The target is a plasmid stabilization system protein: MYHVLISKKAKKFLKNLDFKRRARVLKVLETLEENPIPFRLYDMKKLEGMENAYRIRIGKLRITYELHLNDFLIKVRYIGPREGAYK

The starting binder is a nanobody (VHH): QVQLVESGGGLVQAGGSLRLSCAASGRTENVLYEGWFRQAPGKEREFVAVVWWRFGIIDYAHSVKGRFTISRDNAKNTVYLQMNSLKPEDTAVYYCAVDRKLSVTGYKVYWGQGTQVTVSS

Computed backbone of the complex, before any changes:
Amino acid sequence: MYHVLISKKAKKFLKNLDFKRRARVLKVLETLEENPIPFRLYDMKKLEGMENAYRIRIGKLRITYELHLNDFLIKVRYIGPREGAYK
Amino acid sequence: QVQLVESGGGLVQAGGSLRLSCAASGRTENVLYEGWFRQAPGKEREFVAVVWWRFGIIDYAHSVKGRFTISRDNAKNTVYLQMNSLKPEDTAVYYCAVDRKLSVTGYKVYWGQGTQVTVSS
């Protein structure tokens, strides 16, 4: 079972969301503890050019995280809108 | 099943204080959050204060920050809302809530019956 760590920036964004969307995001993060790559449950992809990094899409929001297999850790780097993410 | 019983509501003058209690019984494992919501007449139920157990996060609605404090007594399986510096705008029915994880993606929110808080000028 993995332990989820949320970056300071991502926590700040969470606290500024409405409660309903905050709950949706945190439920996804809770799922990652048991299933760190839940491709059957969520709209997600592996990020190219980064080792064990993934993005999950929740409506207009994105969660980016790193999977650290040896430490049983998931480090959530970004929670936020899609802005500036696409090229 | 989770049963939630609120107490501590009442009528109070603006500037006063109340402490709400929510005693939980039944199956209380696998909780995502627990805390307090309120509903004023003609408005939708809104978030007041919650503890996100797994993430160690305590959240307050902007309108109550600095005035309300959520806390818990684990031995009594009871969550509290200390409400200070009350304003007429805080008048509402206050509900205790627990959101339990029942399956990989299945959650259910359990609600208490509510306790009325009325803040007069």
């Amino acid at each position: 079972m993995y332990h989820v760590l949320i970056s300071k920036k991502a926590k700040k964004f969470l606290k500024n969301l409405d409660f309903k969307r905050r709950a949706r995001v945190l439920k996804v993060l809770e799922t990652l503890e048991e299933n760190p790559i839940p491709f059957r449950l969520y709209d997600m992809k592996k990020l190219e050019g980064m080792e064990n990094a993934y993005r999950i899409r929740i409506g207009k929001l994105r969660i980016t995280y790193e999977l650290h297999l040896n430490d049983f850790l998931i480090k959530v780097r970004y929670i936020g809108p899609r802005e500036g993410a696409y090229k | 099943q989770v049963q939630l019983v609120e107490s501590g509501g009442g009528l109070v003058q603006a500037g006063g204080s109340l402490r709400l209690s929510c005693a939980a019984s039944g199956r209380t494992e696998n909780v995502l959050y627990e805390g307090w919501f309120r509903q004023a007449p003609g408005k939708e139920r809104e978030f007041v204060a919650v503890v996100w157990w797994r993430f160690g996060i305590i959240d307050y609605a902007h309108s109550v920050k600095g005035r309300f404090t959520i806390s818990r007594d684990n031995a009594k399986n009871t969550v509290y809302l200390q409400m200070n510096s009350l304003k007429p705008e805080d008048t509402a029915v206050y509900y205790c809530a627990v959101d339990r994880k029942l399956s990989v993606t299945g959650y259910k929110v359990y609600w208490g019956q509510g306790t009325q808080v009325t803040v007069s000028s």

The site is a largely helical face of the target, with exposed nonpolar residues such as Phe19 and Leu26, basic Arg22 and Lys27, and acidic Glu30, Glu33 and Glu34. Numbering is sequential along each chain and follows no antibody scheme.

Nothing here is measured: structures and binding effects alike are computational predictions. Each mutant is built on the incumbent, the best design so far, and compared with it. All mutations are in the binder.

## Mutant 1

Q: Take Val31→Ile in CDR1, with Asp99→Glu, Lys101→Leu and Val104→Pro in CDR3. Val31 has no steady contact, Asp99 forms a salt bridge with target Lys27, Lys101 rests against target Glu30, and Val104 makes a backbone hydrogen bond with target Thr31. Should we expect weaker binding than the incumbent's?

A: Yes, predicted binding is weaker. Ile31 stays uninvolved and Glu99 keeps the salt bridge, but Leu101 only grazes Glu30 and Pro104 loses Thr31. Proline has no backbone NH to donate, which may contribute, though no single mutation can be blamed.

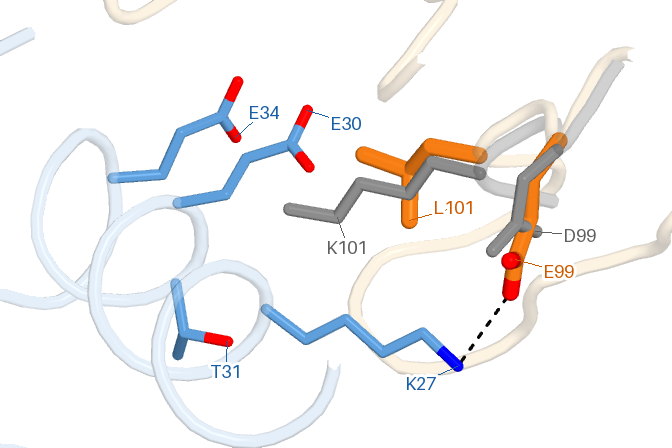
Lys101→Leu and Asp99→Glu near target Lys27, Glu30, Thr31 and Glu34, with old side chains gray, new ones orange and target residues blue. Here and below, any dashes link polar atoms that lie close in one sampled model; the text goes by what most predictions agree on, which may be fewer bonds.

## Mutant 2

Q: Asp99→Ser removes the charge that pairs with target Lys27. How does it stack up against the incumbent?

A: Roughly level in predicted binding, so the incumbent stays. Ser99 has no steady contact. Binder Val104 gains target Leu41, while binder Lys101 and Tyr107 stop packing against target Glu30. The salt bridge seems dispensable, perhaps because water satisfies both charges nearly as well.

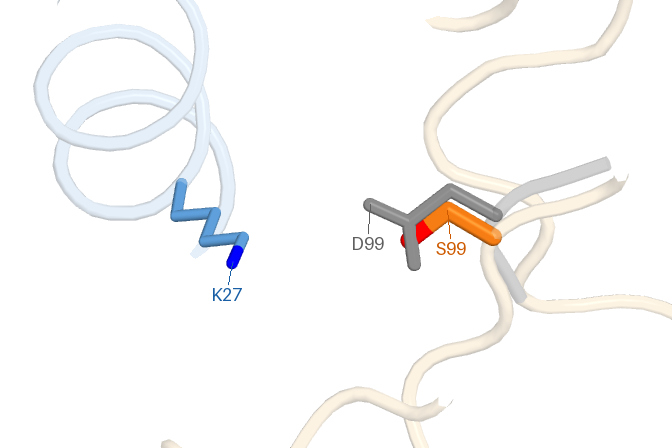
Asp99→Ser beside target Lys27.

## Mutant 3

Q: Lys101→Leu, on its own, replaces the lysine lying against target Glu30. Is it predicted to strengthen or weaken binding?

A: To weaken it greatly, and no reliable bound pose emerges. A nonpolar side chain probably suits this acidic patch poorly. Why the same mutation is less costly in the company of Mutant 1's other changes is unclear.

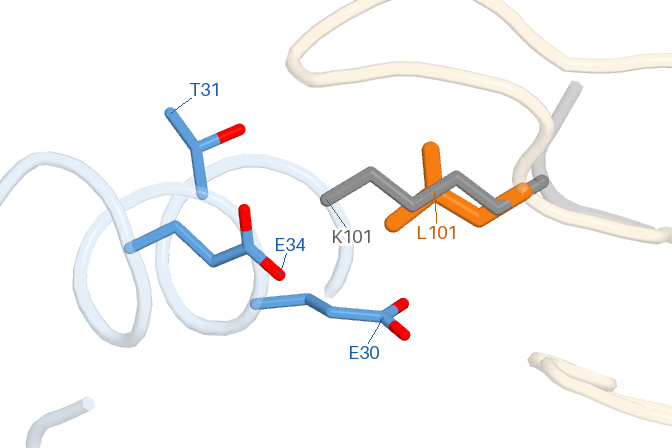
Lys101→Leu near target Glu30, Thr31 and Glu34.

## Mutant 4

Q: Trp52→Thr and Ile58→Trp both lie in CDR2. Trp52 covers target Phe19, Arg22, Ala23 and Leu26, while Ile58 has no steady partner. Would I regret ordering this pair?

A: Probably, as predicted binding gets worse. Thr52 reaches only Leu26, and Trp58 finds no partner. Binder Ile57 gains target Arg22 and binder Lys101 hydrogen-bonds to the backbone of target Glu30, but binder Arg54 and Tyr107 lose their packing on that glutamate. Losing the broad ring at 52 is a plausible cause, though it is not isolated.

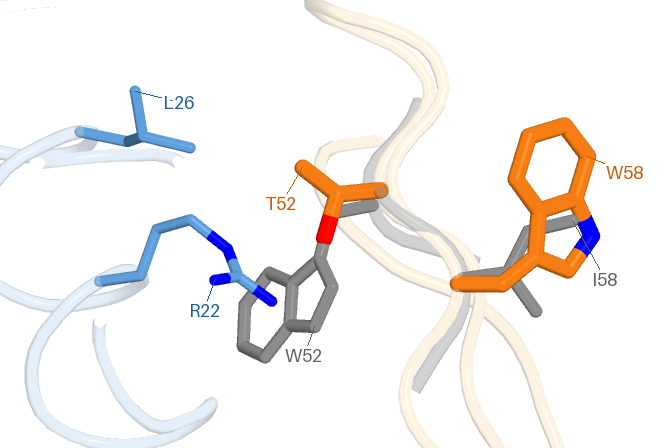
Trp52→Thr and Ile58→Trp with target Arg22 and Leu26, the old binder laid onto the new pose.

## Mutant 5

Q: Consider Leu32→Glu in CDR1 and Arg54→Asn in CDR2. Leu32 leans on target Lys27, and Arg54 forms salt bridges with target Glu30 and Glu33. Should we expect weaker binding?

A: Yes, far weaker in the prediction, with no dependable pose. Asparagine cannot supply arginine's positive charge, and Glu32 adds a negative one near an acidic patch. Either could be responsible.

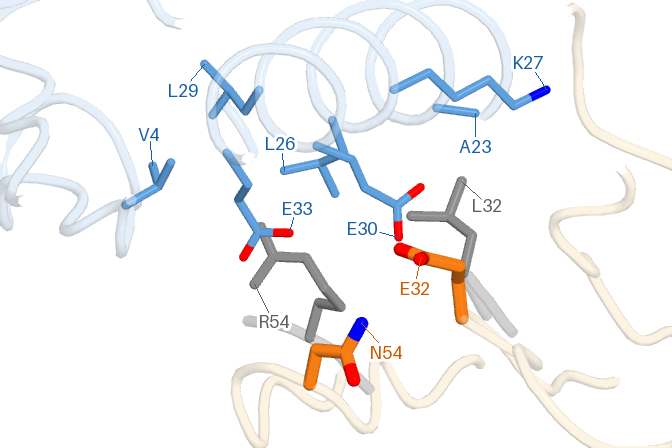
Leu32→Glu and Arg54→Asn laid onto the earlier design's pose, near target Lys27, Glu30 and Glu33.

## Mutant 6

Q: Arg54→Tyr replaces the partner of target Glu30 and Glu33, and Thr105→Gly removes a CDR3 side chain touching target Leu41. How does this mutant compare with the incumbent?

A: Far behind in predicted binding, and its placement is uncertain. Position 54 again loses its charge, but glycine may also loosen CDR3, so the cause remains open.

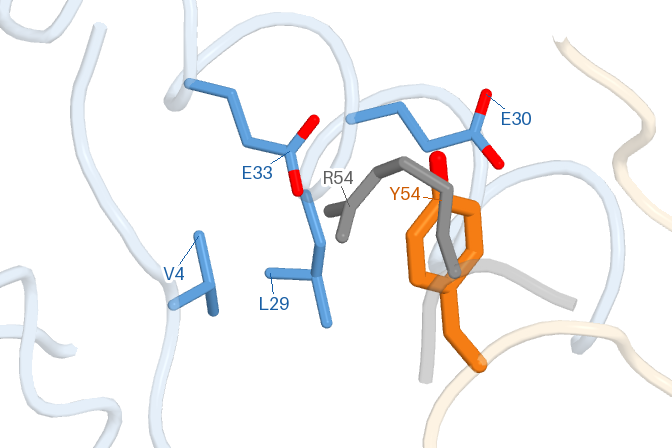
Arg54→Tyr near target Leu29, Glu30 and Glu33.

## Mutant 7

Q: Lys101→Pro puts a rigid ring where lysine meets target Glu30. Does predicted binding rise or fall?

A: It falls sharply, leaving no trustworthy pose. Proline may distort the loop, but like leucine it also removes the positive charge, the simplest explanation covering both.

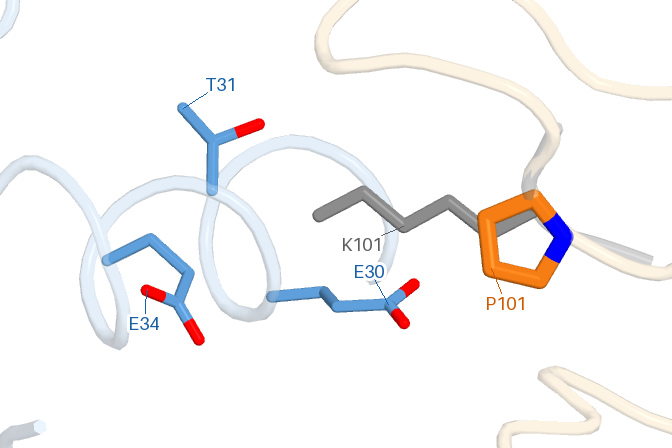
Lys101→Pro near target Glu30, Thr31 and Glu34.

## Mutant 8

Q: Val50→Ile adds one carbon to a CDR2 residue that touches target Phe19. Is it an order I would regret?

A: Probably, since modelled binding weakens. Ile50 still touches Phe19, so the contacts do not explain the loss. Space may be tight, as binder Tyr33, Phe37, Phe47 and Trp52 surround the same ring.

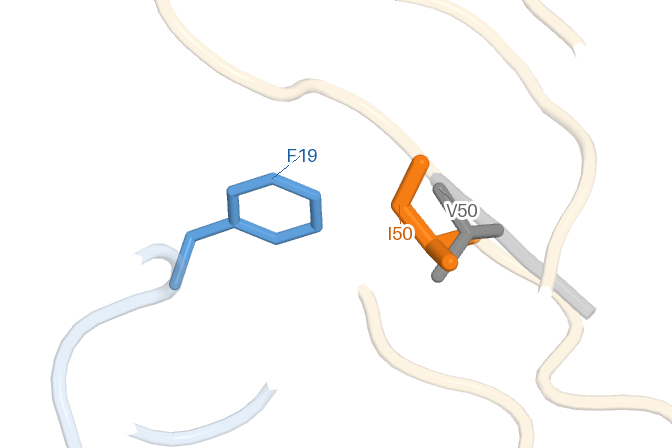
Val50→Ile beside target Phe19.

## Mutant 9

Q: This mutant combines Leu32→Phe, Asp59→Gly, Lys101→Arg and Val104→Ile. The old residues meet target Lys27, Arg22, Glu30 and Thr31 respectively, with CDR2's Asp59 forming a salt bridge. Should we expect weaker binding?

A: No, it is predicted to bind better, and it becomes the incumbent with all four mutations. Phe32 spreads across target Ala23, Leu26, Lys27 and Glu30. Arg101 forms salt bridges with target Glu30 and Glu34 and hydrogen-bonds to the Glu30 backbone. Ile104 packs against Thr31, while Gly59 hardly reaches Arg22.

Elsewhere, binder Ile57 gains target Lys11 and Leu26, binder Phe55 loses target Val4, and binder Arg54 and Tyr107 lose packing on Glu30. Wider coverage by Phe32 and the several hydrogen-bond donors of Arg101 plausibly help, but the credit cannot be divided.

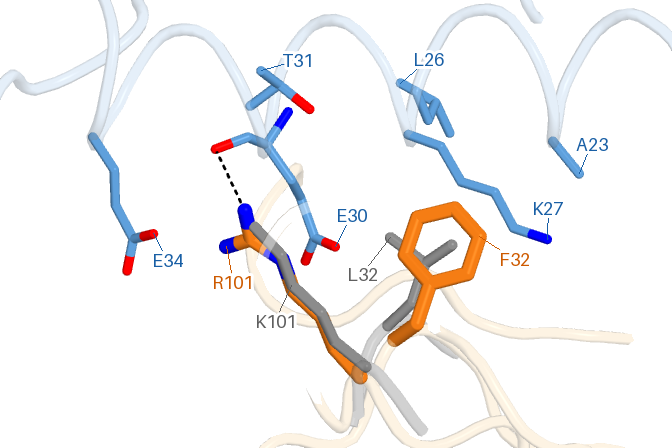
Leu32→Phe and Lys101→Arg with target Ala23, Leu26, Lys27, Glu30, Thr31 and Glu34.

## Mutant 10

Q: Tyr33→Met changes a CDR1 contact with target Phe19, and Thr105→Trp enlarges the contact residue at target Leu41. Where does this mutant stand against the incumbent?

A: Far behind, by prediction. Both new residues keep their partners, and binder Arg101 loses its salt bridge with target Glu30. That hardly accounts for so large a drop. Methionine may fit Phe19 less well than a ring, or tryptophan may displace CDR3.

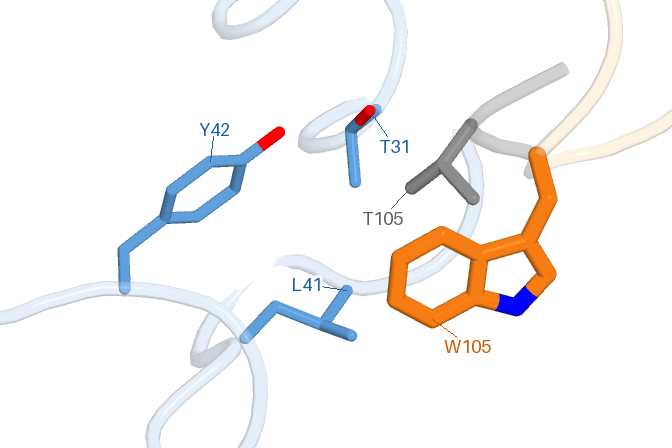
Thr105→Trp near target Thr31, Leu41 and Tyr42.

## Mutant 11

Q: Phe32→Tyr adds a hydroxyl to the ring covering target Ala23, Leu26, Lys27 and Glu30. Tyr107→Ile replaces a CDR3 residue that lies on target Lys27 and hydrogen-bonds to Glu30. Is binding predicted to strengthen or weaken?

A: To weaken greatly, with no convincing pose. The new hydroxyl may be buried without a partner, and isoleucine cannot make Tyr107's hydrogen bond. The two effects cannot be separated.

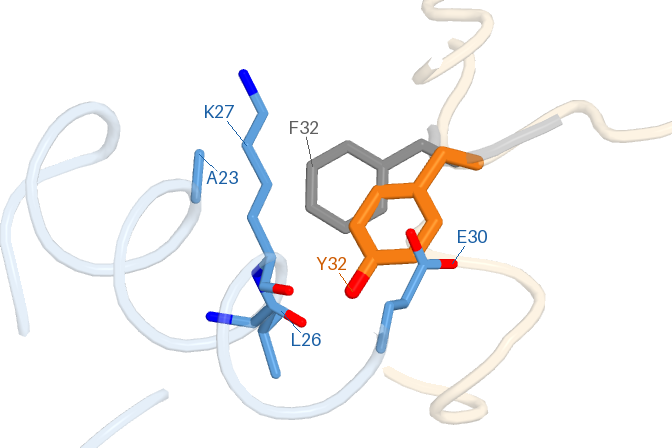
Phe32→Tyr laid onto the earlier design's pose, with target Ala23, Leu26, Lys27 and Glu30.

## Mutant 12

Q: Phe32→Asn shrinks the residue covering target Ala23, Leu26, Lys27 and Glu30, while Val50→Phe enlarges the one against target Phe19. Would I regret ordering it?

A: Very likely, as computed binding is far worse and the pose is unreliable. Small, polar asparagine probably leaves the helix uncovered, and phenylalanine may crowd a spot where even isoleucine is disfavored.

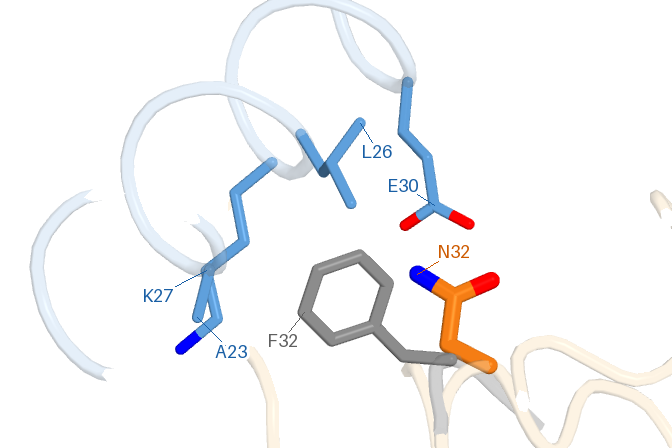
Phe32→Asn laid onto the earlier design's pose, with target Ala23, Leu26, Lys27 and Glu30.

## Mutant 13

Q: Arg54→Lys changes the shape of the positive group bridging target Glu30 and Glu33. Should we expect weaker binding?

A: No, predicted binding improves, and Lys54 joins the incumbent. It keeps both salt bridges and also packs against Glu33, while binder Tyr107 regains its packing on Glu30. The slimmer lysine may fit better while preserving the charge that asparagine and tyrosine lack.

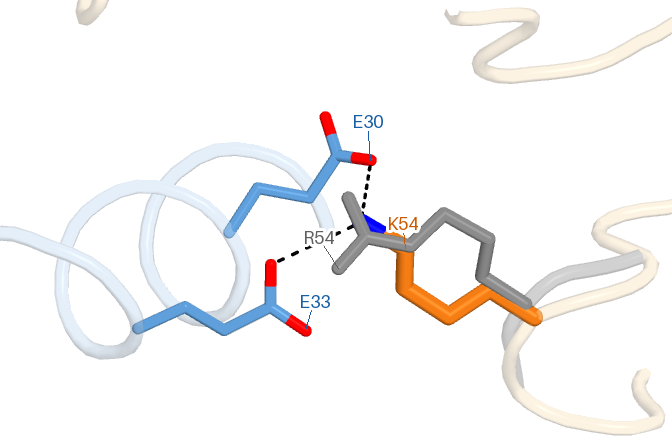
Arg54→Lys with target Glu30 and Glu33.

## Mutant 14

Q: Here are Phe55→Leu, Arg101→Ile, Thr105→Arg and Tyr107→Val. CDR2's Phe55 nestles against target Ile6, Leu26, Leu29 and Glu30, with a backbone hydrogen bond to target Lys11. Arg101 engages target Glu30 and Glu34, Thr105 target Leu41, and Tyr107 target Lys27 and Glu30. How does the mutant stack up?

A: Far behind the incumbent in predicted binding, without a credible pose. Two aromatic rings and the charge at 101 go together, probably stripping too much from the interface, but individual costs are unknown.

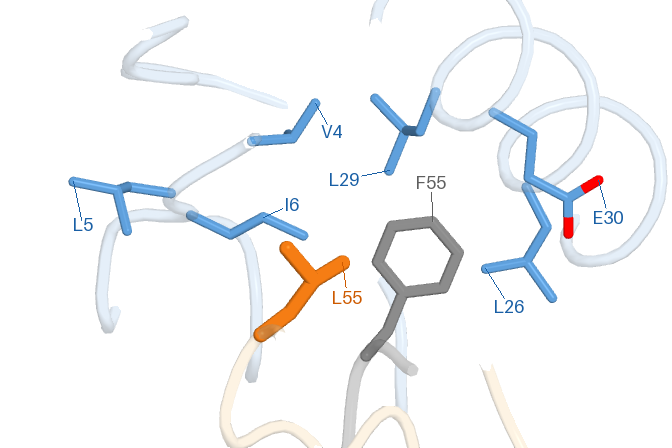
Phe55→Leu near target Ile6, Leu26, Leu29 and Glu30.

## Mutant 15

Q: Trp52→Tyr puts a smaller ring where tryptophan covers target Phe19, Arg22, Ala23 and Leu26, and Asp99→Ser removes the salt bridge to target Lys27. Is binding predicted to strengthen or weaken?

A: To strengthen, so both mutations enter the incumbent. Tyr52 touches only Arg22 and Leu26, Ser99 has no steady partner, and binder framework residue Lys65 gains a hydrogen bond to target Asn16. Asp99→Ser alone is neutral in an earlier background, which points toward Tyr52 without proving it. A smaller ring may let the binder settle differently, while covering more than threonine can.

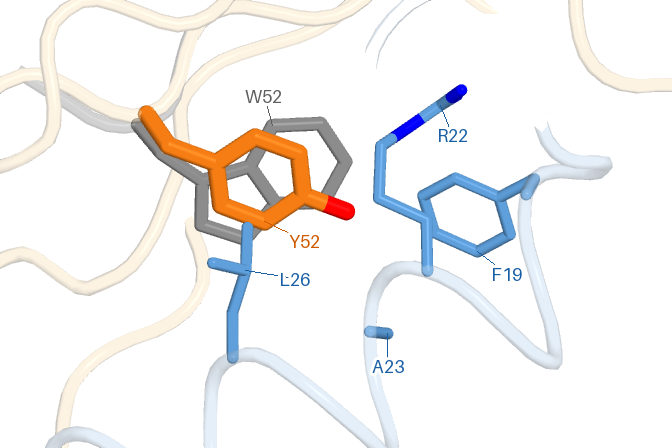
Trp52→Tyr near target Phe19, Arg22, Ala23 and Leu26.

## Mutant 16

Q: Tyr33→Thr shortens a side chain resting on target Phe19. Would I regret this order?

A: Very likely, since predicted binding drops steeply. Thr33 loses steady contact with the target, and neighboring binder Phe32 loses target Ala23. Tyr33 appears both to enclose Phe19 and to help position CDR1.

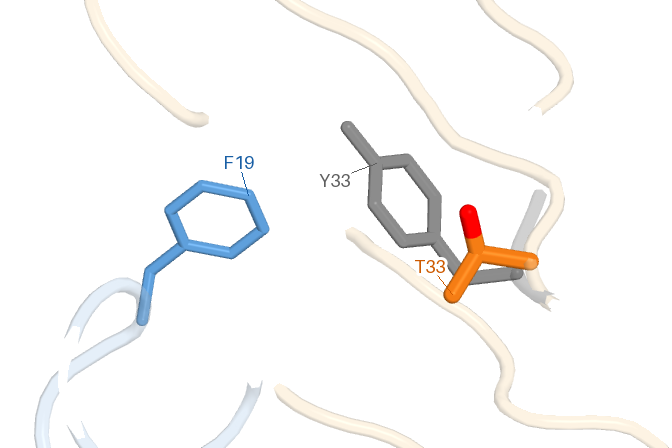
Tyr33→Thr beside target Phe19.

## Mutant 17

Q: Arg101→Tyr replaces the partner of target Glu30 and Glu34, and Tyr107→Glu replaces the ring contacting target Lys27 and Glu30. Should we expect weaker binding?

A: Yes, the prediction is far weaker. Tyr101 hydrogen-bonds to Glu30 but loses the Glu34 salt bridge, and Glu107 pairs with Lys27 but leaves Glu30. Binder Phe32 also loses Glu30, and binder Phe55 its hydrogen bond to target Lys11. Making CDR3 more negative beside an acidic patch probably outweighs the new salt bridge.

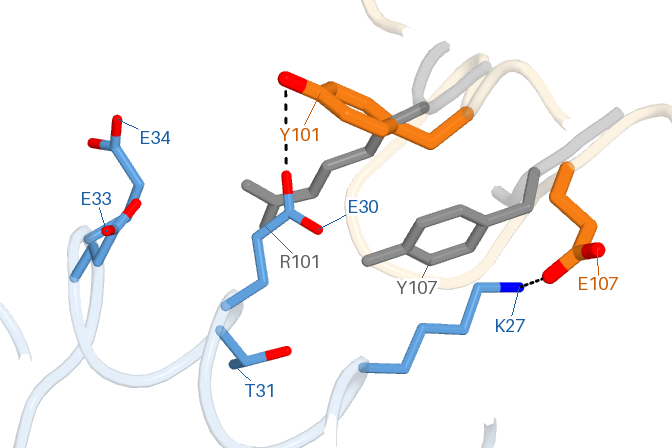
Arg101→Tyr and Tyr107→Glu near target Lys27, Glu30, Glu33 and Glu34.

## What the target asks of a binder

The best design is Mutant 15, which carries Leu32→Phe, Trp52→Tyr, Arg54→Lys, Asp59→Gly, Asp99→Ser, Lys101→Arg and Val104→Ile. It is predicted to bind far better than the start, with a confidently modelled interface.

Its sequence is: QVQLVESGGGLVQAGGSLRLSCAASGRTENVFYEGWFRQAPGKEREFVAVVYWKFGIIGYAHSVKGRFTISRDNAKNTVYLQMNSLKPEDTAVYYCAVSRRLSITGYKVYWGQGTQVTVSS

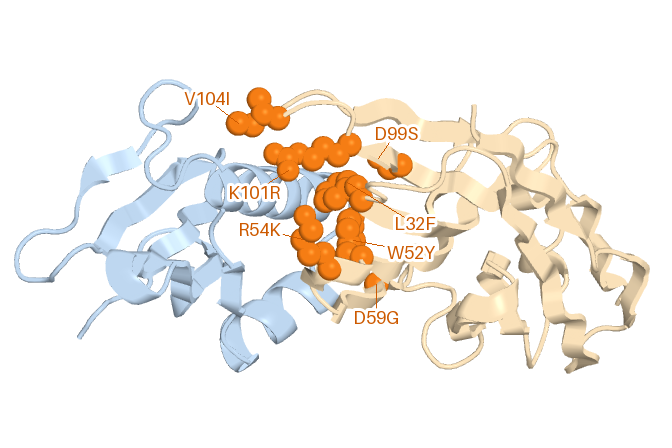
The whole final complex, with the target pale blue, the binder pale orange and side chains that differ from the start as orange spheres.

The predictions favor a snug enclosure for target Phe19, made of binder Tyr33, Val50 and framework Phe37 and Phe47. Around target Leu26 they favor aromatic and nonpolar cover from binder Phe32, Tyr52, Phe55 and Ile57. At target Glu30, Glu33 and Glu34 they favor positive side chains, binder Lys54 and Arg101, with Tyr107 hydrogen-bonding to Glu30. Binder Ile104 and Thr105 meet target Thr31 and Leu41, while the starting salt bridges from positions 59 and 99 appear dispensable.

Single mutations argue against removing the charge at binder position 101, shrinking Tyr33 or enlarging Val50. Combined mutations suggest, less firmly, avoiding polar residues at 32, a small one at 52, neutral ones at 54, and replacements for Thr105 or Tyr107.